# Side-chain changes in a minibinder against a reductase C-terminal domain-containing protein

## The chains and the site

Target, a reductase C-terminal domain-containing protein from Streptomycetaceae: MALLPADGFVAQFMTQDGGRYTEPLICWREDDTCVYGMVLHKGSLRRAEALNGFLNYRTAEEQAERRLHAVG

Starting design, a minibinder of 78 residues: MKKYSKKELERILKKLERFGKKLLKQYKKAKKEYIKAEKSSSSEEILFEKFKAYQRVEGRLRVIKELMKRIEEEAKAQ

Modelled complex:
């Protein structure tokens, strides 16, 4: 198991009303089977994929790119 | 930043490469299922679920590629 830097990565979530928000990843957790993004949730480090509303991971560049794409 | 040795980073990189291959297969499958649902005029509920699955895998694939790039660069810097 390894903890990897996650600077510039975010987890994207959907609210119950269909809105979207992001949370920065604190780190990646790697093991022999997969890699998980970790976020701070209610003071605890949690797998982003285990939280309600999780959609996907994105880079900050990817997030900015999608905003630009949507405008254009 | 993490304080992993070059050897440890290379080992992690190999694991990520294996994950990437699995993820690429999932991506191709999810994309195909979405296209099929679209062509079959599936319900909006089915289309939305297939789109979410496809978008999730696409996002993970792009992210894992970026993570691998950063790990590779860190290993070179050591």
């Amino acid at each position: 198991m390894a903890l990897l830097p996650a600077d510039g990565f975010v987890a994207q979530f959907m609210t119950q009303d269909g809105g979207r928000y992001t949370e920065p990843l604190i780190c990646w957790r790697e093991d022999d089977t997969c890699v998980y993004g970790m976020v701070l949730h209610k003071g605890s480090l949690r797998r982003a994929e285990a939280l309600n509303g999780f959609l996907n991971y994105r880079t900050a560049e990817e997030q900015a790119e999608r905003r630009l794409h949507a405008v254009g | 930043m993490k304080k992993y040795s070059k050897k440890e980073l290379e080992r992690i990189l190999k694991k990520l490469e294996r994950f990437g291959k699995k993820l690429l297969k999932q991506y191709k499958k999810a994309k195909k299922e979405y296209i099929k649902a679209e062509k079959s005029s599936s319900s909006e509920e089915i289309l939305f679920e297939k789109f979410k699955a496809y978008q999730r895998v696409e996002g993970r694939l792009r992210v894992i590629k970026e993570l691998m790039k950063r790990i590779e660069e860190e290993a070179k810097a050591q």

The binder laid two helices across a site made largely of β-strands. Its N-terminal loop and helix 1 met target residues A2 to P5 and the acidic stretch from E30 to V35. Helix 2 ran along target F54 to R58 and covered an aromatic patch formed by F9, W28 and Y57.

All structures and effects on binding described here were computed, and none was measured. Each variant was made from the baseline, meaning the best design up to that point, and was compared with it. Changes always refer to binder residues.

## Helix 2 and the strand beside it

The first variant combined F19→Q, Q55→E and V63→A. On helix 1, F19 had rested against target C34 and V35. On helix 2, Q55 had only grazed target N56, while V63 had sat against target F9, W28, Y57 and R58. Predicted affinity increased greatly, and all three changes entered the baseline.

Q19 kept the contact with target C34 and hydrogen-bonded to the backbone of V35. E55 formed salt bridges with target R20 and R58, lay against L55 and made a backbone hydrogen bond to N56, while the smaller A63 still reached target F9 and Y57. Placing a carboxylate between arginines plausibly helped, although the contributions of the three changes could not be separated.

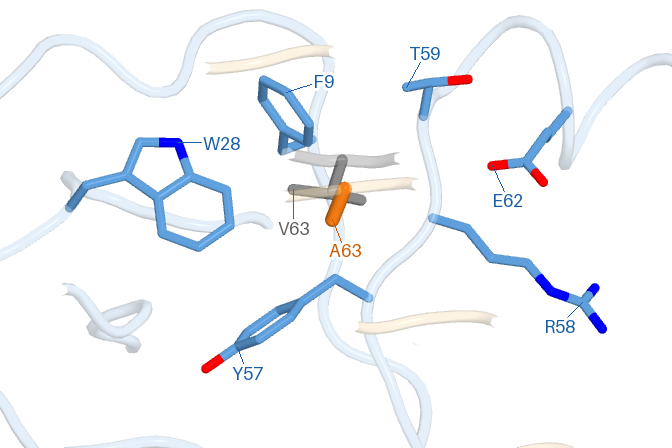
The V63→A change, with the old side chain in gray, the new one in orange and target residues, including F9, W28, Y57 and R58, in blue. Throughout, dashed lines are the polar contacts of just the one model drawn; the text counts only contacts that most of the models share.

R60→N replaced a helix 2 arginine that had formed a salt bridge with target E49 and leaned on Y57. The predicted effect was strongly positive, and the change was carried forward. N60 gave up the salt bridge, contacted target N56 and hydrogen-bonded to the backbone of Y57, while binder R56 gained a hydrogen bond to the backbone of target L55. A short amide probably suited the exposed backbone of this strand better than a long, flexible cation did.

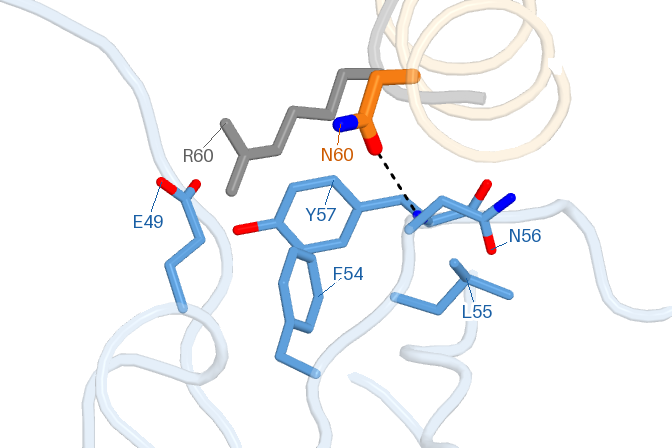
R60→N beside target E49, N56 and Y57.

One helical turn away, R56→Q altered a residue that had hydrogen-bonded to the backbones of target F54 and L55 and rested on L55. Predicted affinity was essentially unchanged, so the baseline kept R56. Q56 preserved the interactions with target L55 but lost the bond to F54, and binder N60 gained contact with target Y57. The positive charge therefore appeared dispensable here.

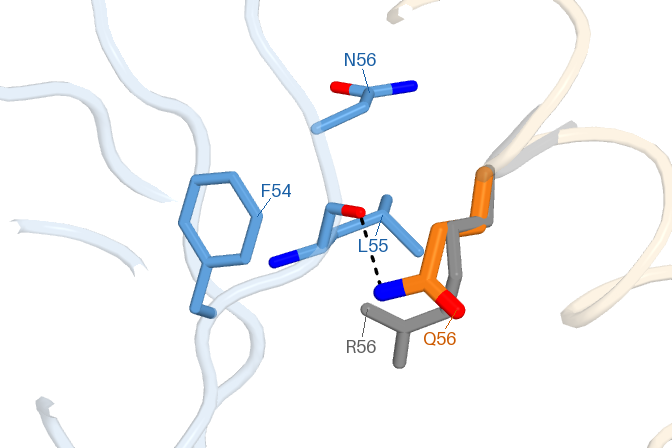
R56→Q with target F54, L55 and N56.

Earlier in helix 2, F48→L exchanged a ring that had touched target M14 for a smaller aliphatic group. The predicted effect was about neutral, and F48 was retained. L48 made no lasting contact with the target, which suggested that the ring's contact with the methionine contributed little.

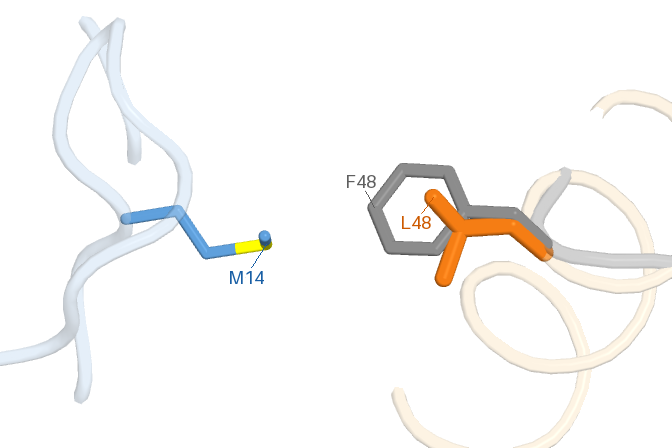
F48→L near target M14.

R56→I was paired with E66→H, also on helix 2. R56 had bonded to the target backbone at F54 and L55, and E66 had lain against target F9. The pair was predicted to impair binding and was not adopted. I56 touched target L55 and made a backbone hydrogen bond to N56, and H66 reached target T59 as well as F9. Elsewhere, binder K15 lost contact with target T33 and C34, and binder K52 with target M14. The isoleucine side chain cannot hydrogen-bond as arginine and glutamine can, which may have mattered, but the histidine could also have been responsible.

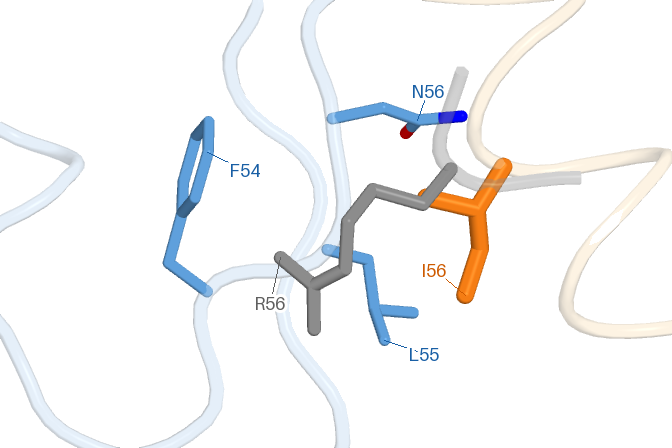
R56→I alongside target F54, L55 and N56.

## Both helices, from V35 to Y57 of the target

Another variant carried L16→N, Q19→A and E55→L. On helix 1, L16 had touched target V35 and Q19 had bonded to its backbone, while on helix 2, E55 had paired with target R20 and R58. These changes were predicted to destabilize the complex severely, and the baseline stood. No reliable binding arrangement emerged, so new contacts could not be assigned. Removing a nonpolar contact, a hydrogen-bonding group and a complementary charge together probably weakened the hold of both helices.

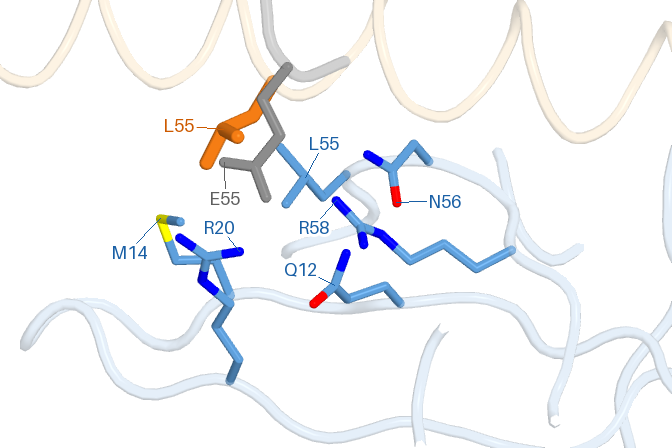
The position of E55→L, with target R20, L55, N56 and R58.

L16→V and N60→L altered, respectively, the leucine against target V35 and the asparagine bonded to the backbone of target Y57. Predicted affinity decreased, and neither change was kept. V16 still touched target V35, and L60 spread over target F54, N56 and Y57 without the hydrogen bond. Added nonpolar contact apparently failed to replace that bond, although shortening residue 16 may also have carried a cost.

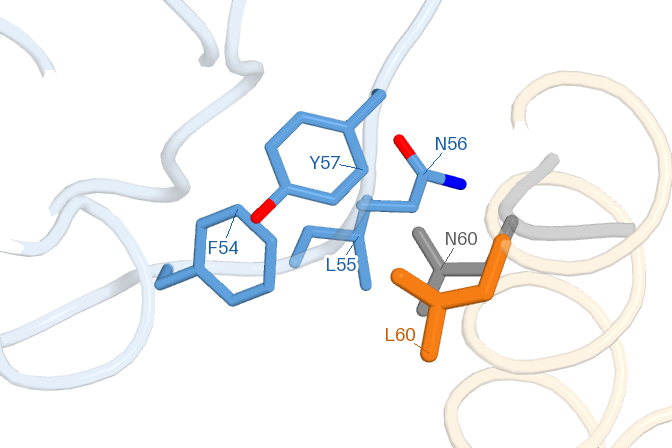
N60→L next to target F54, N56 and Y57.

K15→Y, Q19→Y and A63→R were introduced together. On helix 1, K15 had formed a salt bridge with target E30, bonded to the backbone of D31 and lain along D32 to C34. Q19 had engaged target C34 and V35, and A63 had faced target F9 and Y57. The predicted effect was strongly negative, and the variant was dropped. Its placement on the target was uncertain. Crowding by larger side chains and loss of the lysine's charge were both plausible causes.

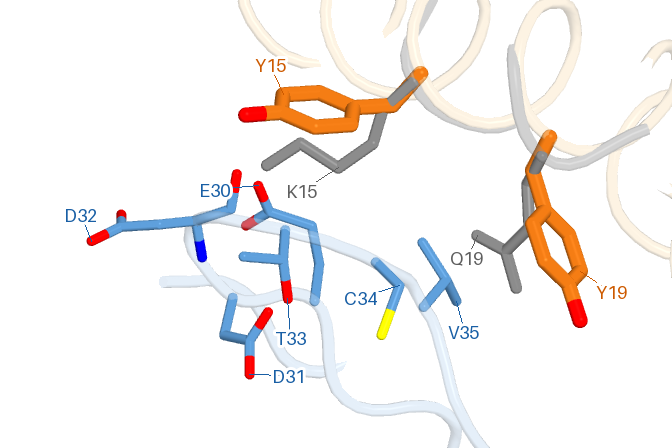
K15→Y and Q19→Y, superimposed on the baseline's pose, with target E30 to V35.

N60→D exchanged the amide that had contacted target N56 and bonded to the backbone of Y57 for a carboxylate of similar shape. This single change was predicted to impair binding, so N60 stayed. D60 still touched target N56 and bonded to the backbone of Y57, but binder R56 lost its bond to target F54, and neither it nor binder E55 remained packed against target L55. A hydrogen bond alone thus seemed insufficient. Aspartate lacks the amide's donor group, and its charge may have been costly to shield from water.

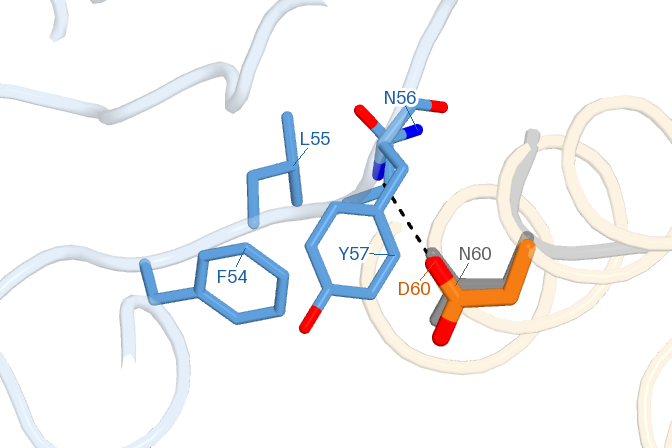
N60→D with target F54, L55, N56 and Y57.

## The target's N-terminal strand and arginine cluster

Y4→K and I71→W lay near opposite ends of the binder chain. Y4, in the N-terminal loop, had covered target A2 and L4 and bonded to the backbone of L3, whereas I71 on helix 2 had only brushed target L4. Predicted affinity decreased sharply, and both changes were discarded. W71 settled against target L4, but K4 made only marginal contact with target A2 to L4, and binder M1 lost contact with target L3. Loss of the tyrosine's interactions was a likely cause, though a penalty from the bulky tryptophan could not be excluded.

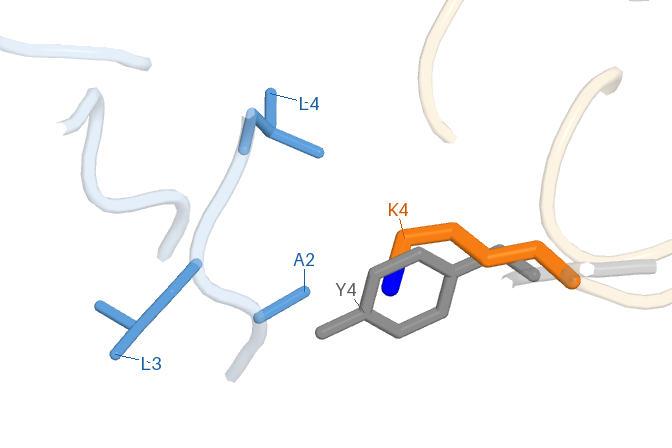
Y4→K beside target A2, L3 and L4.

On helix 2, E55→A, E58→M and L67→S were combined. E55 had paired with target R20 and R58, E58 had paired with target R66 while lying near the like-charged E62, and L67 had rested on target W28. The set was predicted to destabilize the complex greatly and was not retained. The binder could not be placed with confidence. Presumably it suffered from having fewer acids facing the arginines, a small polar residue facing the tryptophan, or both.

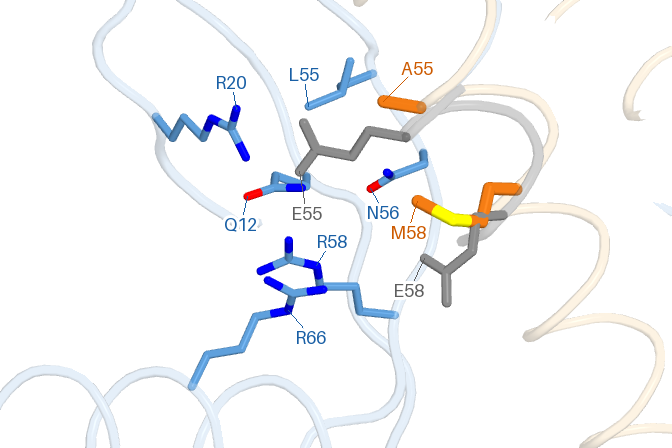
The positions of E55→A and E58→M, with target R20, R58 and R66.

The same positions then received E55→D, E58→P and L67→V, again replacing the glutamates paired with target arginines and the leucine on target W28. The predicted effect was large and negative, leaving the baseline as it was. D55 lost the salt bridges and scarcely reached target N56, P58 made no persistent contact, and V67 touched target F9 and W28. Aspartate may have been too short at position 55, and proline, which lacks a backbone NH, may have distorted the helix.

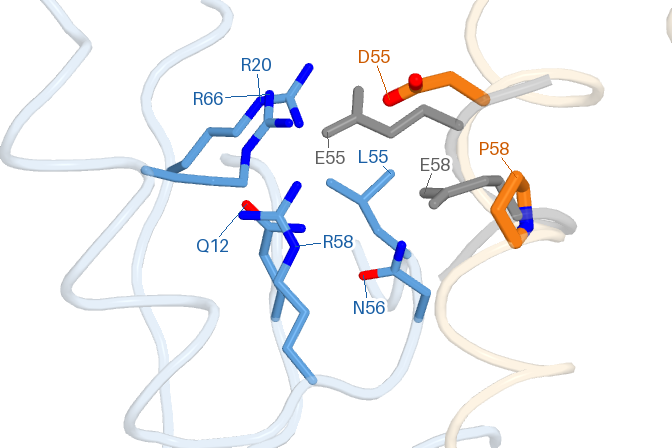
E55→D and E58→P with target R20, N56, R58 and R66.

## The target's acidic loop and the backbone at Y57

K15→E was combined with F48→M and R56→K. K15 had lain along the target's acidic loop, paired with E30; F48 had touched target M14; and R56 had bonded to the backbones of target F54 and L55. The variant was predicted to impair binding severely and was set aside. E15 sat close to the like charges of target E30 and D32, M48 had no stable contact, and K56 kept only the interactions with target L55. Because similar contact losses at positions 48 and 56 had been tolerated singly, repulsion at position 15 was the likeliest explanation.

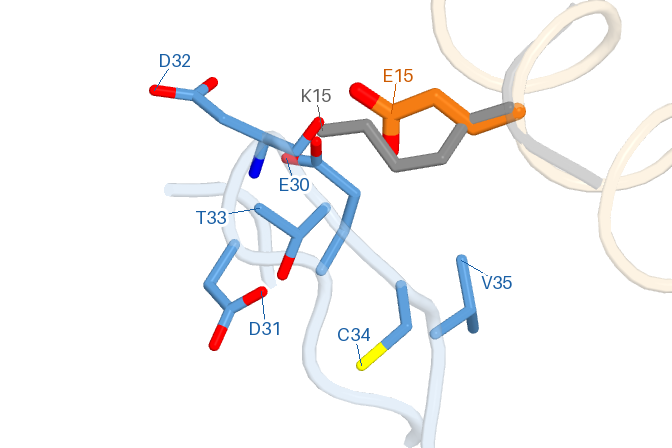
K15→E at the target segment from E30 to V35.

N60→T placed a β-branched hydroxyl residue where asparagine had met target N56 and the backbone of Y57. Predicted affinity decreased, and the baseline kept N60. T60 touched target Y57 without a hydrogen bond, and binder R56 lost its bond to the backbone of target L55. Threonine probably lacked the reach and geometry of the amide.

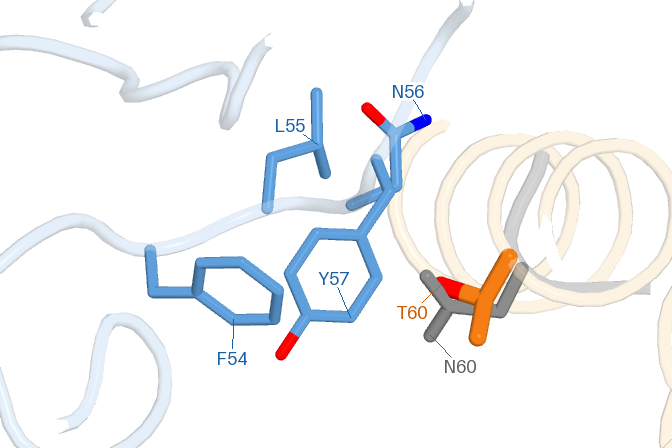
N60→T alongside target L55, N56 and Y57.

K15→Y and N60→S replaced the lysine paired with target E30 and the asparagine bonded to target Y57. Together they were predicted to destabilize the complex greatly, and neither was carried forward. Y15 lay against target E30 and D32 and bonded to the backbone of D32, but the salt bridge was gone. S60 kept a bond to the backbone of target Y57 while losing contact with N56. The outcome was consistent with a preference for a cation at position 15 and an amide at position 60, without showing which mattered more.

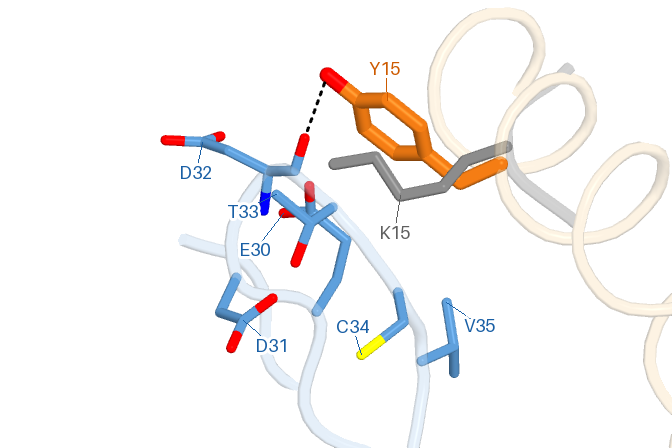
K15→Y with target E30, D31, D32 and their neighbors.

## The surfaces around target R58 and V35

F51→W and E58→D were made together on helix 2. F51 had made no consistent contact with the target, and E58 had formed a salt bridge with target R66 close to E62. The pair was predicted to improve binding and became part of the baseline.

W51 reached target M14 and R20. D58 paired with target R58, though it remained near E62, and binder E55 added a salt bridge with target R66. Binder R62 no longer packed against target E62 but kept its salt bridge. The larger ring's added surface and the rearranged charge pairs could each have contributed.

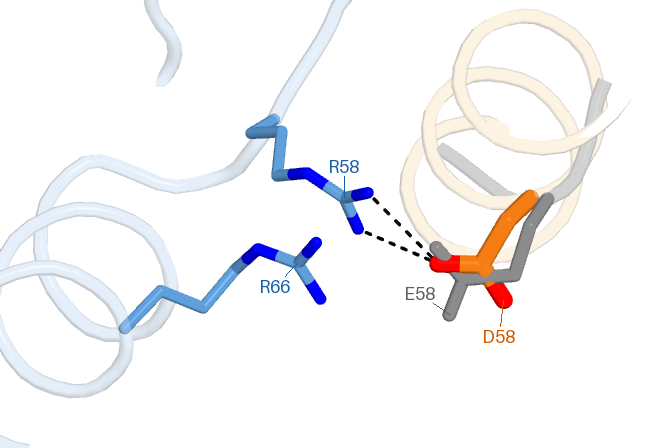
E58→D with target R58 and R66.

On helix 1, L16→F enlarged the residue that had rested on target V35. The predicted effect was negative, and L16 was retained. F16 touched target L4 and E30 as well as V35, but binder K15 lost contact with target T33 and C34. The ring may have gained its contacts at the expense of the neighboring lysine's fit along the loop.

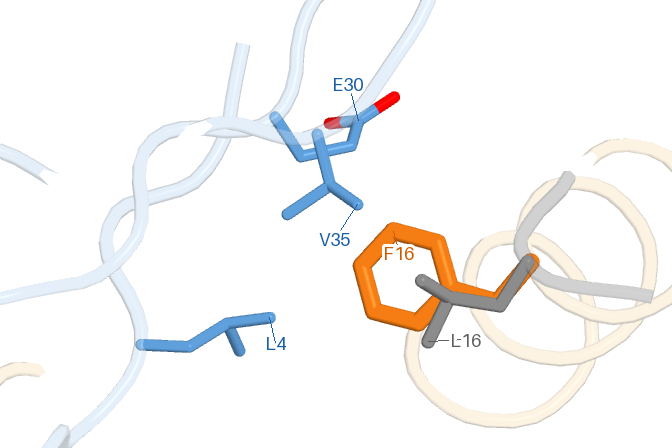
L16→F among target L4, E30 and V35.

## The resulting interface

The best design overall was the baseline established by F51→W and E58→D: MKKYSKKELERILKKLERQGKKLLKQYKKAKKEYIKAEKSSSSEEILFEKWKAYERVDGNLRAIKELMKRIEEEAKAQ

It differed from the start by F19→Q, F51→W, Q55→E, E58→D, R60→N and V63→A. Its predicted binding was far better than that of the starting design, and its interface was modelled with confidence.

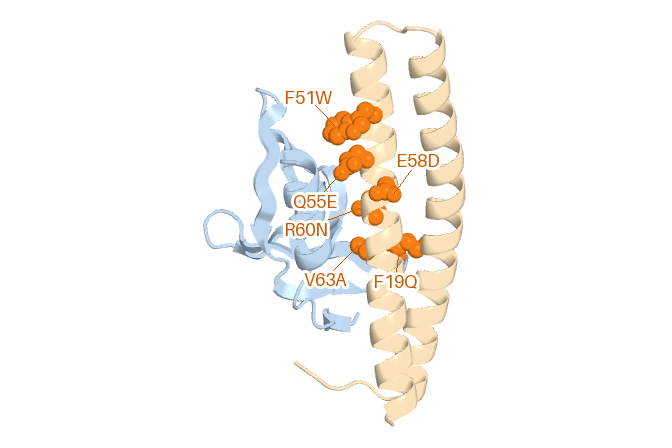
The whole final complex, with the target in pale blue, the binder in pale orange and side chains that differ from the start as orange spheres.

On helix 2, the predictions favored a short, neutral amide at binder position 60, against the backbone of target Y57. This was the best isolated preference, since asparagine outperformed arginine, aspartate and threonine in single changes. Combined changes supported glutamate at 55 and aspartate at 58 facing the target's arginines, tryptophan at 51 over target M14 and R20, and alanine at 63 and leucine at 67 on the aromatic patch. Binder positions 48 and 56 were more permissive, accepting leucine and glutamine respectively.

Toward the binder's N-terminus, the predictions favored tyrosine at 4 on the target's first strand, lysine at 15 beside the acidic loop, a medium-sized aliphatic residue at 16, and glutamine at 19 to bond with the backbone of target V35. Most of this evidence also came from combined changes. The predictions argued against an acid near target E30 and D32, removal of the acids facing the arginines, proline within helix 2, and added bulk or nonpolar contact that came at the cost of a well-placed polar side chain.